# Mutating an antibody Fv against an inner-membrane translocator

The surface this antibody covered was a patchwork of helices, loops and a little strand, with both charged and nonpolar side chains. It belonged to an inner-membrane translocator from Pseudomonadota, of which the sequence here may be one domain. Every structure and binding outcome below came from computation, and none was measured.

Target sequence: MNPYVPAEWRQGEHLQALYREFCVKTTGQHSPALQRLINWLRSDPMQGKLALLCTVPHKEWQLVRMNGRGLPMSRLEETYHDIDDAERAIFRHRVRARLGYALPAG

Starting Fv: VH: QVQLQESGPGLVKPSQTLSLTCSFSGFSLSIADMDVGWIRQPSGKGLEWLAHILWSGLINYNPSLKSRLTISKDTSKNQVSLKITSVTAADTAVYFCAHLSESKAAFDYWGQGTLVTVSS VL: DIQMTQSTSSLSASVGDRVTITCRASQSVQSVLNWYQQKPGKAVKLLIYYASKLHSGVPSRFSGSGSGTDYTLTISSLQQEDFATYFCQQSWDNQWTFGQGTKLEIK

Modelled complex:
């Protein structure tokens, strides 16, 4: 648990509300509260950083974890065939990995 | 295919520290990439979640036991450990380790469990 | 924390029966609710996740339903191998909790 995160990011209902907003519009302009969370989630250290790997052009994306300079990436079990679903998935994985809450898929 | 095996002391005296390990076998999986939890069950009783540790290093503990619990990974041995300090008879239980699926938010693979008895 | 209550501690039923097991949360768990099966001498098995989704390899006679605070597991036609203890478990927050279990016994 990172004790220096805002108190509202330790509340499951608040995180789920931000996730629902993200799911409506995964790209584009977000509310200030959602944008702050997105920016923080994307600021992962280079080691352990989650990313999307395009495994079949335009058709398939897979979640991966970057393990640091000179180390091979780790492929996670999930693949996605819609880029918005992939963006929703990496958001959920980042929240779980950094804040500990299991947001439900869709 | 993930296989999990708990290992523990069997018998522990009151006030001592209980140490458990969870070992993994599976060609494609490393403990560094896995989320792992510990659950216990006293004889004839229900399941009680103790702790889990995520691939990110994030740890959550059962708050009623937090002051006595320590969970850690040893990636070189492909093991997860749980320690419980200052044990009493109330800590007598079967102890399970289990894999946590992120996409299902559930423990999708469990070990068989290991019995630990706390007795003088 | 979120308390999970299974009001029935044991049930007796016969092969072929339809059985419903209930689980109530002390506050909404947003359908982030799992069901597990435990048999003596065997590993605990995940049956249902996200309240209603069937885990791979689980027979279709198992189903889950519910939302908010009230959830059910249904076995549509009991088989001999279904006599076991069933636990619900919420994983919505970061402090996971189980119900106390419901033991399903052969009549």
């Amino acid at each position: 648990m990172n004790p220096y995160v805002p108190a509202e990011w330790r509340q499951g209902e608040h995180l789920q509300a931000l996730y629902r907003e993200f799911c409506v519009k995964t790209t584009g302009q977000h509310s200030p509260a959602l944008q702050r969370l997105i920016n923080w989630l994307r600021s992962d250290p280079m080691q352990g950083k989650l990313a999307l790997l395009c495994t079949v052009p335009h058709k398939e994306w897979q979640l991966v974890r970057m393990n640091g300079r000179g180390l091979p990436m780790s492929r996670l079990e999930e693949t996605y065939h819609d880029i918005d679903d992939a963006e929703r998935a990496i958001f959920r994985h980042r929240v779980r990995a950094r804040l500990g809450y299991a947001l439900p898929a869709g | 295919q993930v296989q999990l095996q708990e290992s523990g002391p069997g018998l522990v005296k009151p006030s001592q520290t209980l140490s458990l390990t969870c070992s993994f076998s599976g060609f494609s999986l490393s403990i560094a990439d896995m989320d792992v939890g510990w659950i216990r069950q006293p004889s004839g009783k229900g399941l009680e979640w103790l702790a889990h540790i995520l691939w990110s290093g994030l740890i959550n503990y059962n708050p009623s036991l937090k002051s006595r619990l320590t969970i850690s990974k040893d990636t070189s041995k492909n093991q997860v450990s749980l320690k419980i300090t200052s044990v009493t008879a109330a800590d007598t239980a079967v102890y399970f380790c289990a894999h946590l699926s992120e996409s299902k938010a559930a423990f999708d693979y469990w070990g068989q469990g290991t019995l630990v008895t706390v007795s003088s | 924390d979120i308390q999970m209550t299974q009001s029935t501690s044991s049930l007796s039923a016969s092969v072929g029966d339809r059985v419903t097991i209930t689980c109530r949360a002390s506050q909404s768990v947003q359908s982030v609710l799992n069901w597990y099966q435990q048999k003596p001498g065997k590993a605990v098995k995940l049956l249902i996740y996200y309240a209603s989704k069937l885990h791979s390899g689980v027979p279709s006679r198992f189903s889950g339903s519910g939302s908010g605070t009230d959830y059910t597991l249904t076995i549509s036609s009991l088989q001999q191998e279904d006599f076991a203890t069933y636990f619900c478990q919420q994983s919505w927050d970061n402090q996971w909790t189980f119900g106390q279990g419901t033991k399903l016994e052969i009549k």

Numbering runs sequentially along each chain, not by an antibody scheme. Each variant was made from and compared with the baseline, meaning the best design so far. The starting Fv could not be placed on the target with confidence.

## Heavy-chain S103->K and light-chain D93->I

When heavy-chain S103->K and light-chain D93->I were introduced, the predicted complex was weaker. The pair added a positive charge to CDR-H3 and removed a negative one from CDR-L3. Neither design had a reliable pose, so no contact could explain the loss.

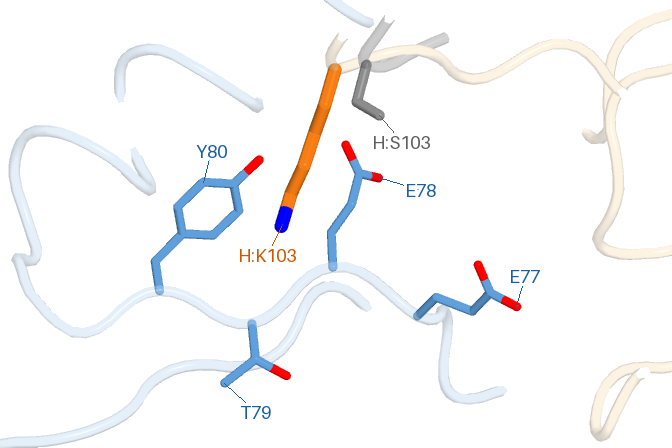
Heavy-chain S103->K, with the old side chain gray, the new one orange, and target E77, E78, T79 and Y80 blue. Throughout, dashed lines are the polar contacts of just the one model drawn; some don't hold up in repeat predictions, and the text doesn't count them.

## Heavy-chain W55->S and light-chain W92->Y

The predicted effect of heavy-chain W55->S with light-chain W92->Y on binding was detrimental. CDR-H2 and CDR-L3 each gave up a tryptophan, and perhaps useful packing surface with it, but the placement was too uncertain to tell.

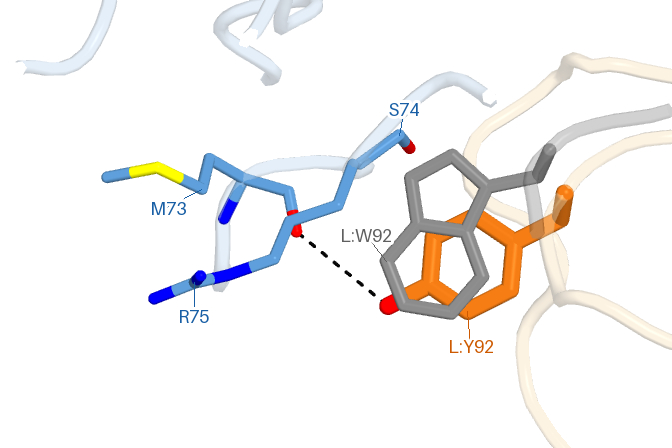
Light-chain W92->Y near target M73, S74 and R75, with the old binder laid onto the new pose.

## Heavy-chain S103->G

Computed affinity following heavy-chain S103->G turned out lower. Glycine removes a hydroxyl and makes a loop more flexible. Either could have mattered, though there was still no dependable pose to check.

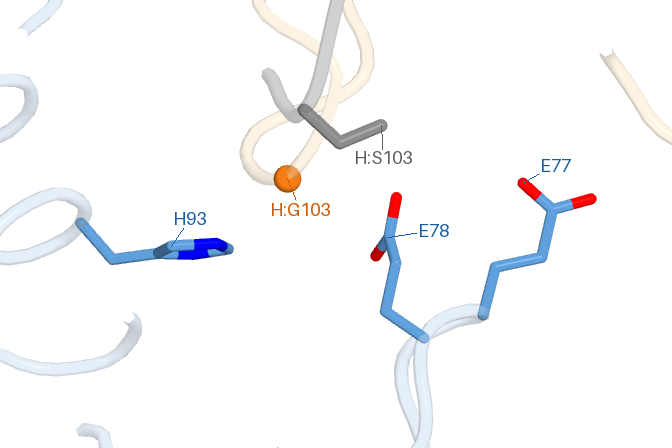
Heavy-chain S103->G with target E77, E78 and H93.

## Heavy-chain W55->V

Introduced into this binder, heavy-chain W55->V impaired predicted binding. Valine kept the position hydrophobic but much smaller. Both replacements so far hinted that the large ring was useful, although no trustworthy contacts backed that up.

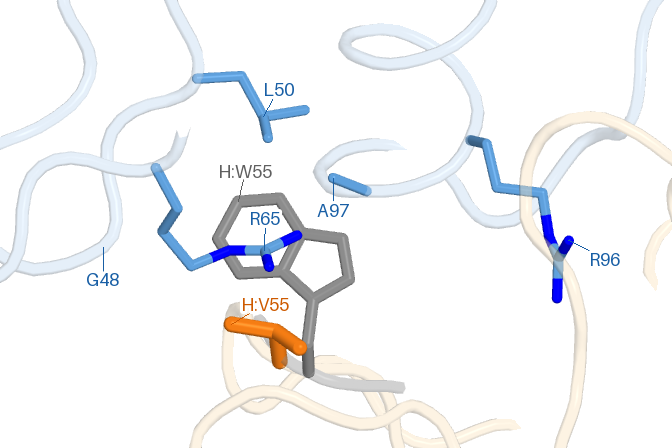
Heavy-chain W55->V with target G48, L50, R65, R96 and A97.

## Heavy-chain L58->I and light-chain S91->A

What heavy-chain L58->I and light-chain S91->A did to modelled binding was weaken it. Both were conservative, moving a branch point in CDR-H2 and deleting a hydroxyl in CDR-L3. The pose stayed unresolved, and the starting Fv remained the baseline.

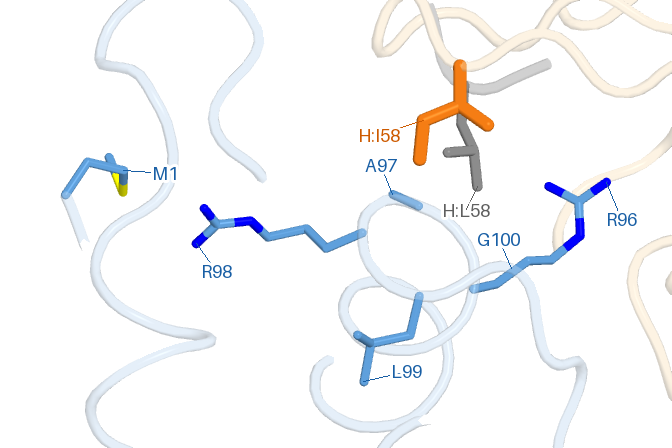
Heavy-chain L58->I with target M1 and R96 through G100.

## Light-chain N94->R

When light-chain N94->R was introduced, the predicted complex was tighter. The Fv now took up a confident pose, with the CDR-L3 arginine lying against target loop residues G100 and Y101. It formed no salt bridge, so the benefit probably came from a long side chain reaching surface that asparagine could not. This variant became the baseline.

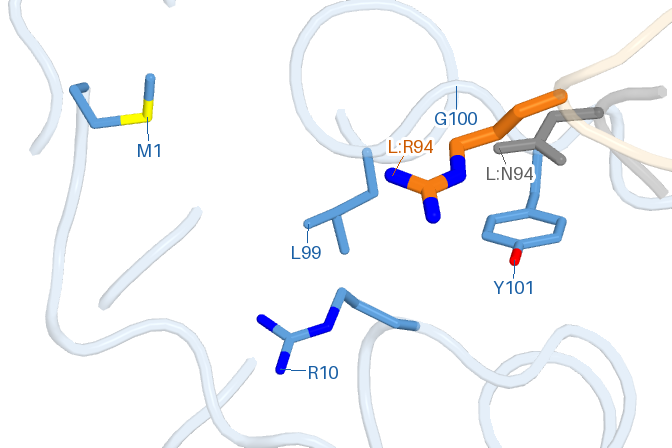
Light-chain N94->R with target M1, R10, L99, G100 and Y101.

## Heavy-chain A105->N and light-chain Q30->Y

The effect of heavy-chain A105->N with light-chain Q30->Y on computed binding was favorable. The CDR-H3 alanine had only grazed target R96 and A102, whereas asparagine hydrogen-bonded to R96 and rested against A102. In CDR-L1, the tyrosine brushed target E13 and P104, much as glutamine had brushed R20 and P104.

Heavy-chain D35 also gained a salt bridge to target R96, heavy-chain L58 met target R98, and heavy-chain W55 shifted from target K49 to G48. An amide oxygen and a carboxylate both suit arginine, so better engagement of target R96 was a plausible cause, though neither mutation was tested alone. Both were carried forward.

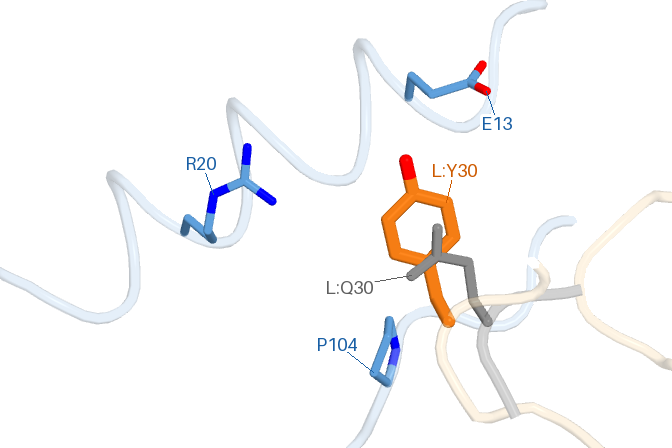
Light-chain Q30->Y with target E13, R20 and P104.

## Heavy-chain S56->R and light-chain W92->Y

Predicted affinity following heavy-chain S56->R and light-chain W92->Y turned out lower. The serine had hydrogen-bonded to the backbone of target A97. Arginine lost that bond, reached target M46 and formed a salt bridge with D44, but brought its positive charge near target R65.

The tyrosine exchanged tryptophan's packing against target L103 and P104 for Q16, and made hydrogen bonds to the target backbone at G12, E13 and A102. Meanwhile, heavy-chain W55 and L58 lost packing. The disturbance in CDR-H2 may have outweighed the new bonds, and neither mutation was kept.

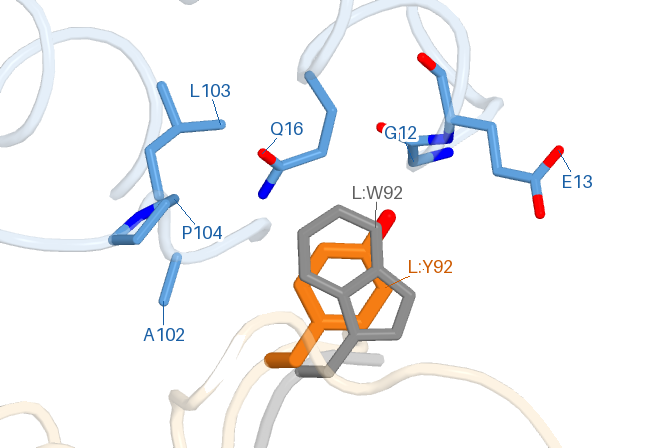
Light-chain W92->Y with target G12, E13, Q16 and A102 through P104.

## Heavy-chain D33->Q and light-chain W92->L

Introduced together, heavy-chain D33->Q and light-chain W92->L improved predicted binding. The CDR-H1 aspartate had made only glancing contact with target R65, N67 and S74. Glutamine settled against N67, and a backbone hydrogen bond linked it to R65.

Leucine gave up tryptophan's contacts with target G12, L103 and P104, instead packing against Y101 and pairing backbone to backbone with A102. Light-chain V32 and D93 also gained contacts on that target loop, while heavy-chain L58 came away from target R98 through G100. The smaller side chain may have let the light chain sit closer, but the credit belonged to the pair, and both entered the baseline.

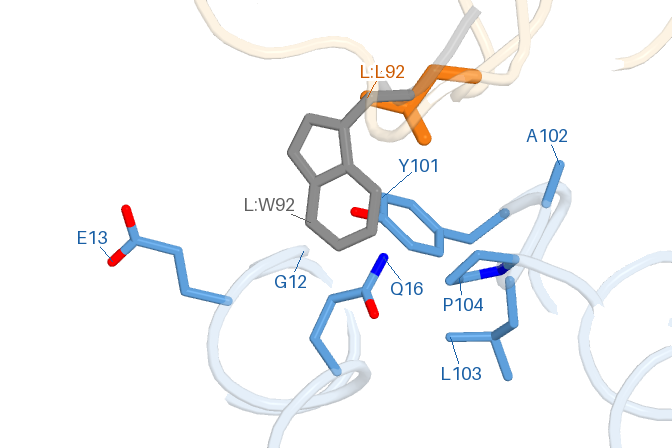
Light-chain W92->L with target G12, E13, Q16 and Y101 through P104.

## Heavy-chain L54->F and light-chain L92->F

What heavy-chain L54->F and light-chain L92->F did to expected binding was weaken it. The heavy-chain ring pressed against target R96 and G100, where leucine had scarcely reached R96 and A97. The light-chain ring met target G12 but lost the Y101 packing and A102 backbone bond. Light-chain V32 and D93 let go of that loop too, and new contacts from light-chain Y50 and heavy-chain N105 apparently did not compensate.

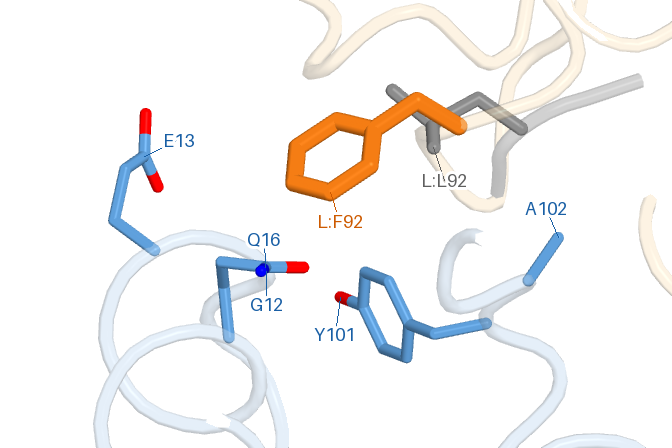
Light-chain L92->F with target G12, E13, Q16, Y101 and A102.

## Heavy-chain S56->R

When heavy-chain S56->R was introduced alone, the modelled complex was weaker. Arginine again traded the backbone hydrogen bond at target A97 for a salt bridge with D44 and wider packing, this time close to the positive charge of target R98. A salt bridge with a like charge nearby seemed a poor substitute for serine's short hydrogen bond.

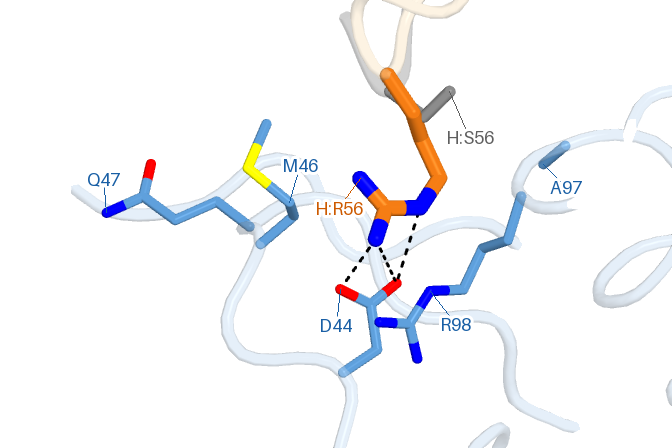
Heavy-chain S56->R with target D44, M46, Q47, A97 and R98.

## Heavy-chain Q33->Y and N105->Q

The predicted effect of heavy-chain Q33->Y and N105->Q was strongly detrimental. Tyrosine stayed against target N67 but lost the backbone hydrogen bond to R65. The longer glutamine kept a hydrogen bond to target R96 and added packing there and at A102. These modest contact changes did not explain so large a drop.

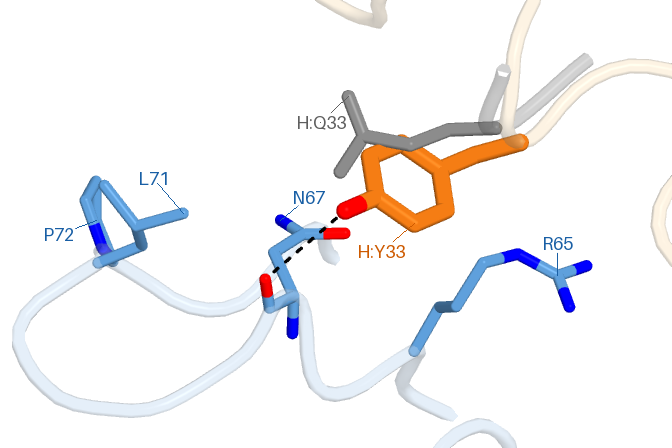
Heavy-chain Q33->Y with target R65, N67, L71 and P72.

## Heavy-chain W55->S

Computed affinity following heavy-chain W55->S turned out lower. Tryptophan had lain against target R65 and A97, while serine held no consistent contact. Heavy-chain Q33 also swapped its hydrogen bond from target R65 to N67. Together with the earlier valine result, this suggested that a broad ring was needed to span the target's strand and helix.

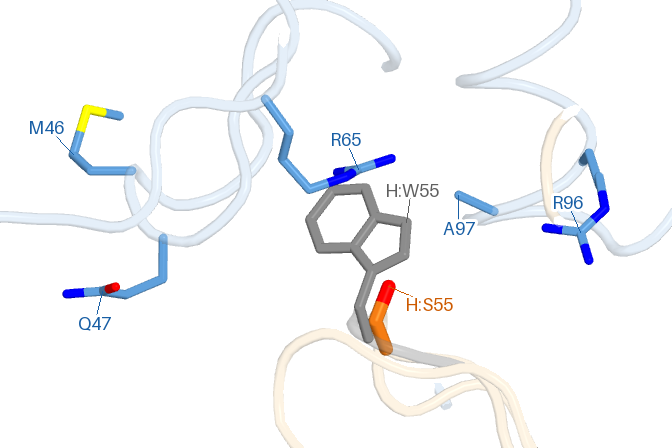
Heavy-chain W55->S with target M46, Q47, R65, R96 and A97.

## Heavy-chain S56->H and E102->R

Introduced into the baseline, heavy-chain S56->H and E102->R severely impaired predicted binding, and the Fv could no longer be placed reliably. The glutamate had formed a salt bridge with target R65, hydrogen-bonded to H93, and nestled against L76, H93 and R96. An arginine between two target arginines would probably be repelled, but the serine that bonded to target A97 was gone too, so the blame could not be divided.

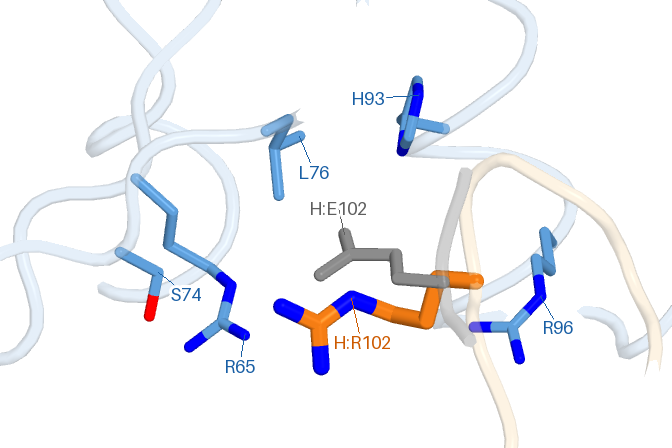
Heavy-chain E102->R, laid onto the baseline's pose, with target R65, S74, L76, H93 and R96.

## Heavy-chain S56->D and E102->L

What heavy-chain S56->D and E102->L did to modelled binding was weaken it greatly, again leaving no dependable pose. Leucine could not reproduce glutamate's polar bonds to target R65 and H93, and aspartate lacked serine's hydroxyl for donating a bond to the target backbone. Either loss could have contributed.

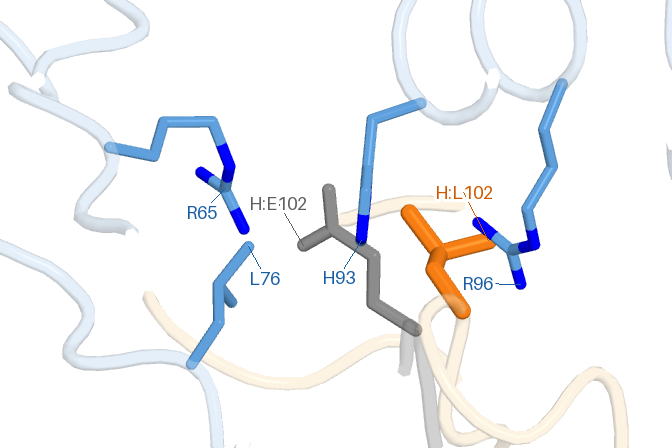
Heavy-chain E102->L, laid onto the baseline's pose, with target R65, L76, H93 and R96.

## Heavy-chain L100->Y and light-chain R94->K

When heavy-chain L100->Y and light-chain R94->K were introduced, the predicted complex was much weaker. Tyrosine hydrogen-bonded to target R96, which leucine had hardly touched, but heavy-chain D35 lost its salt bridge to that arginine. Heavy-chain S103 also lost its hydrogen bond to target E78. Lysine merely skimmed target L99 and G100, where arginine had packed against G100. Competition for target R96 and a looser CDR-L3 were both possible causes.

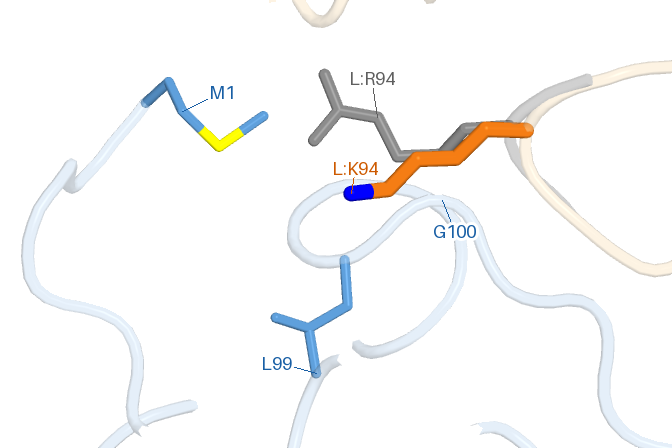
Light-chain R94->K with target M1, L99 and G100.

## Heavy-chain S56->W

The effect of heavy-chain S56->W on computed binding was highly detrimental. The ring spread over target D44, P45, A97 and R98 but gave up the A97 backbone bond. Light-chain R94 gained a bond to the backbone of target L99, while heavy-chain S103 lost its bond to target E78. As with arginine, added bulk seemed unable to replace a small, well-placed hydroxyl.

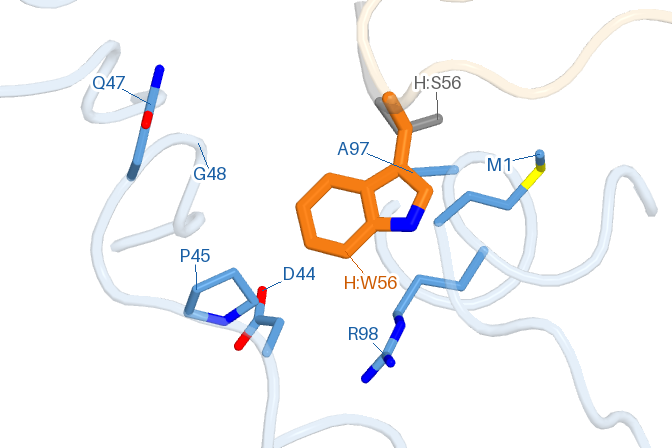
Heavy-chain S56->W with target D44, P45, Q47, G48, A97 and R98.

## Heavy-chain Q33->G and light-chain Y30->M

Predicted affinity following heavy-chain Q33->G and light-chain Y30->M turned out lower. Glycine lost the packing against target N67 and the backbone bond to R65, perhaps through added flexibility. Methionine kept the contact with target Q16 that tyrosine made in this baseline and added P104, while target Y101 passed from light-chain L92 to R94. The CDR-H1 losses offered one explanation, though neither mutation was isolated.

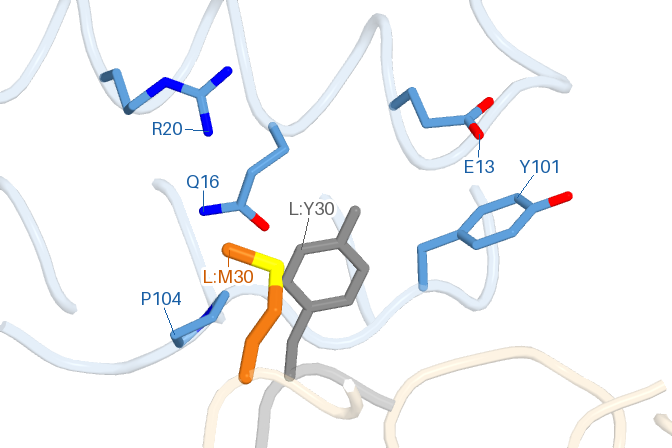
Light-chain Y30->M with target E13, Q16, R20, Y101 and P104.

## The resulting design

The best design was the baseline established by heavy-chain D33->Q and light-chain W92->L, which also carried heavy-chain A105->N and light-chain Q30->Y and N94->R. It had a confident interface and was predicted to bind far better than the starting Fv.

Final Fv: VH: QVQLQESGPGLVKPSQTLSLTCSFSGFSLSIAQMDVGWIRQPSGKGLEWLAHILWSGLINYNPSLKSRLTISKDTSKNQVSLKITSVTAADTAVYFCAHLSESKNAFDYWGQGTLVTVSS VL: DIQMTQSTSSLSASVGDRVTITCRASQSVYSVLNWYQQKPGKAVKLLIYYASKLHSGVPSRFSGSGSGTDYTLTISSLQQEDFATYFCQQSLDRQWTFGQGTKLEIK

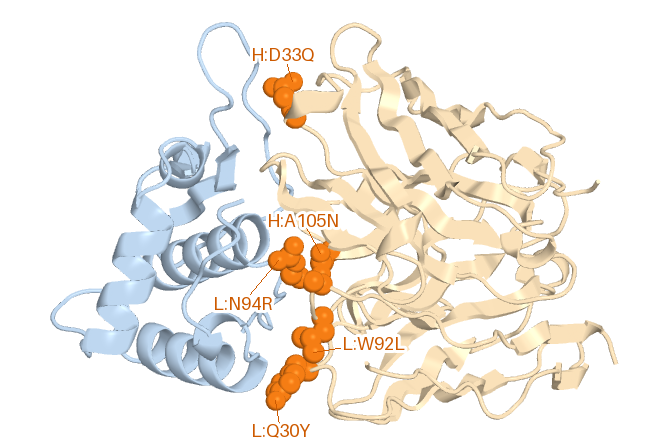
The final complex, with the target pale blue, the binder pale orange, and side chains that differ from the start as orange spheres.

## What this target wanted

The predictions favored acidic and polar heavy-chain partners for two target arginines. Heavy-chain E102 and Q33 engaged target R65, while heavy-chain D35 and N105 engaged target R96. Beside target A97, they favored a large aromatic at heavy-chain 55 and a small hydroxyl at heavy-chain 56. Heavy-chain S103 and K104 complemented target E78 and E77.

Along the target loop from G100 to A102, the preferred design had a long arginine at light-chain 94 and a medium-sized aliphatic residue at light-chain 92, supported by light-chain V32 and D93. Light-chain Y30 covered target Q16.

The predictions argued against shrinking heavy-chain W55, enlarging heavy-chain S56 or reducing heavy-chain S103 to glycine. On the evidence of paired mutations only, they also discouraged replacing heavy-chain E102, Q33 or N105, putting an aromatic at light-chain 92, or substituting lysine at light-chain 94. Extra contacts tended not to pay when they came at the cost of a backbone hydrogen bond or a salt bridge.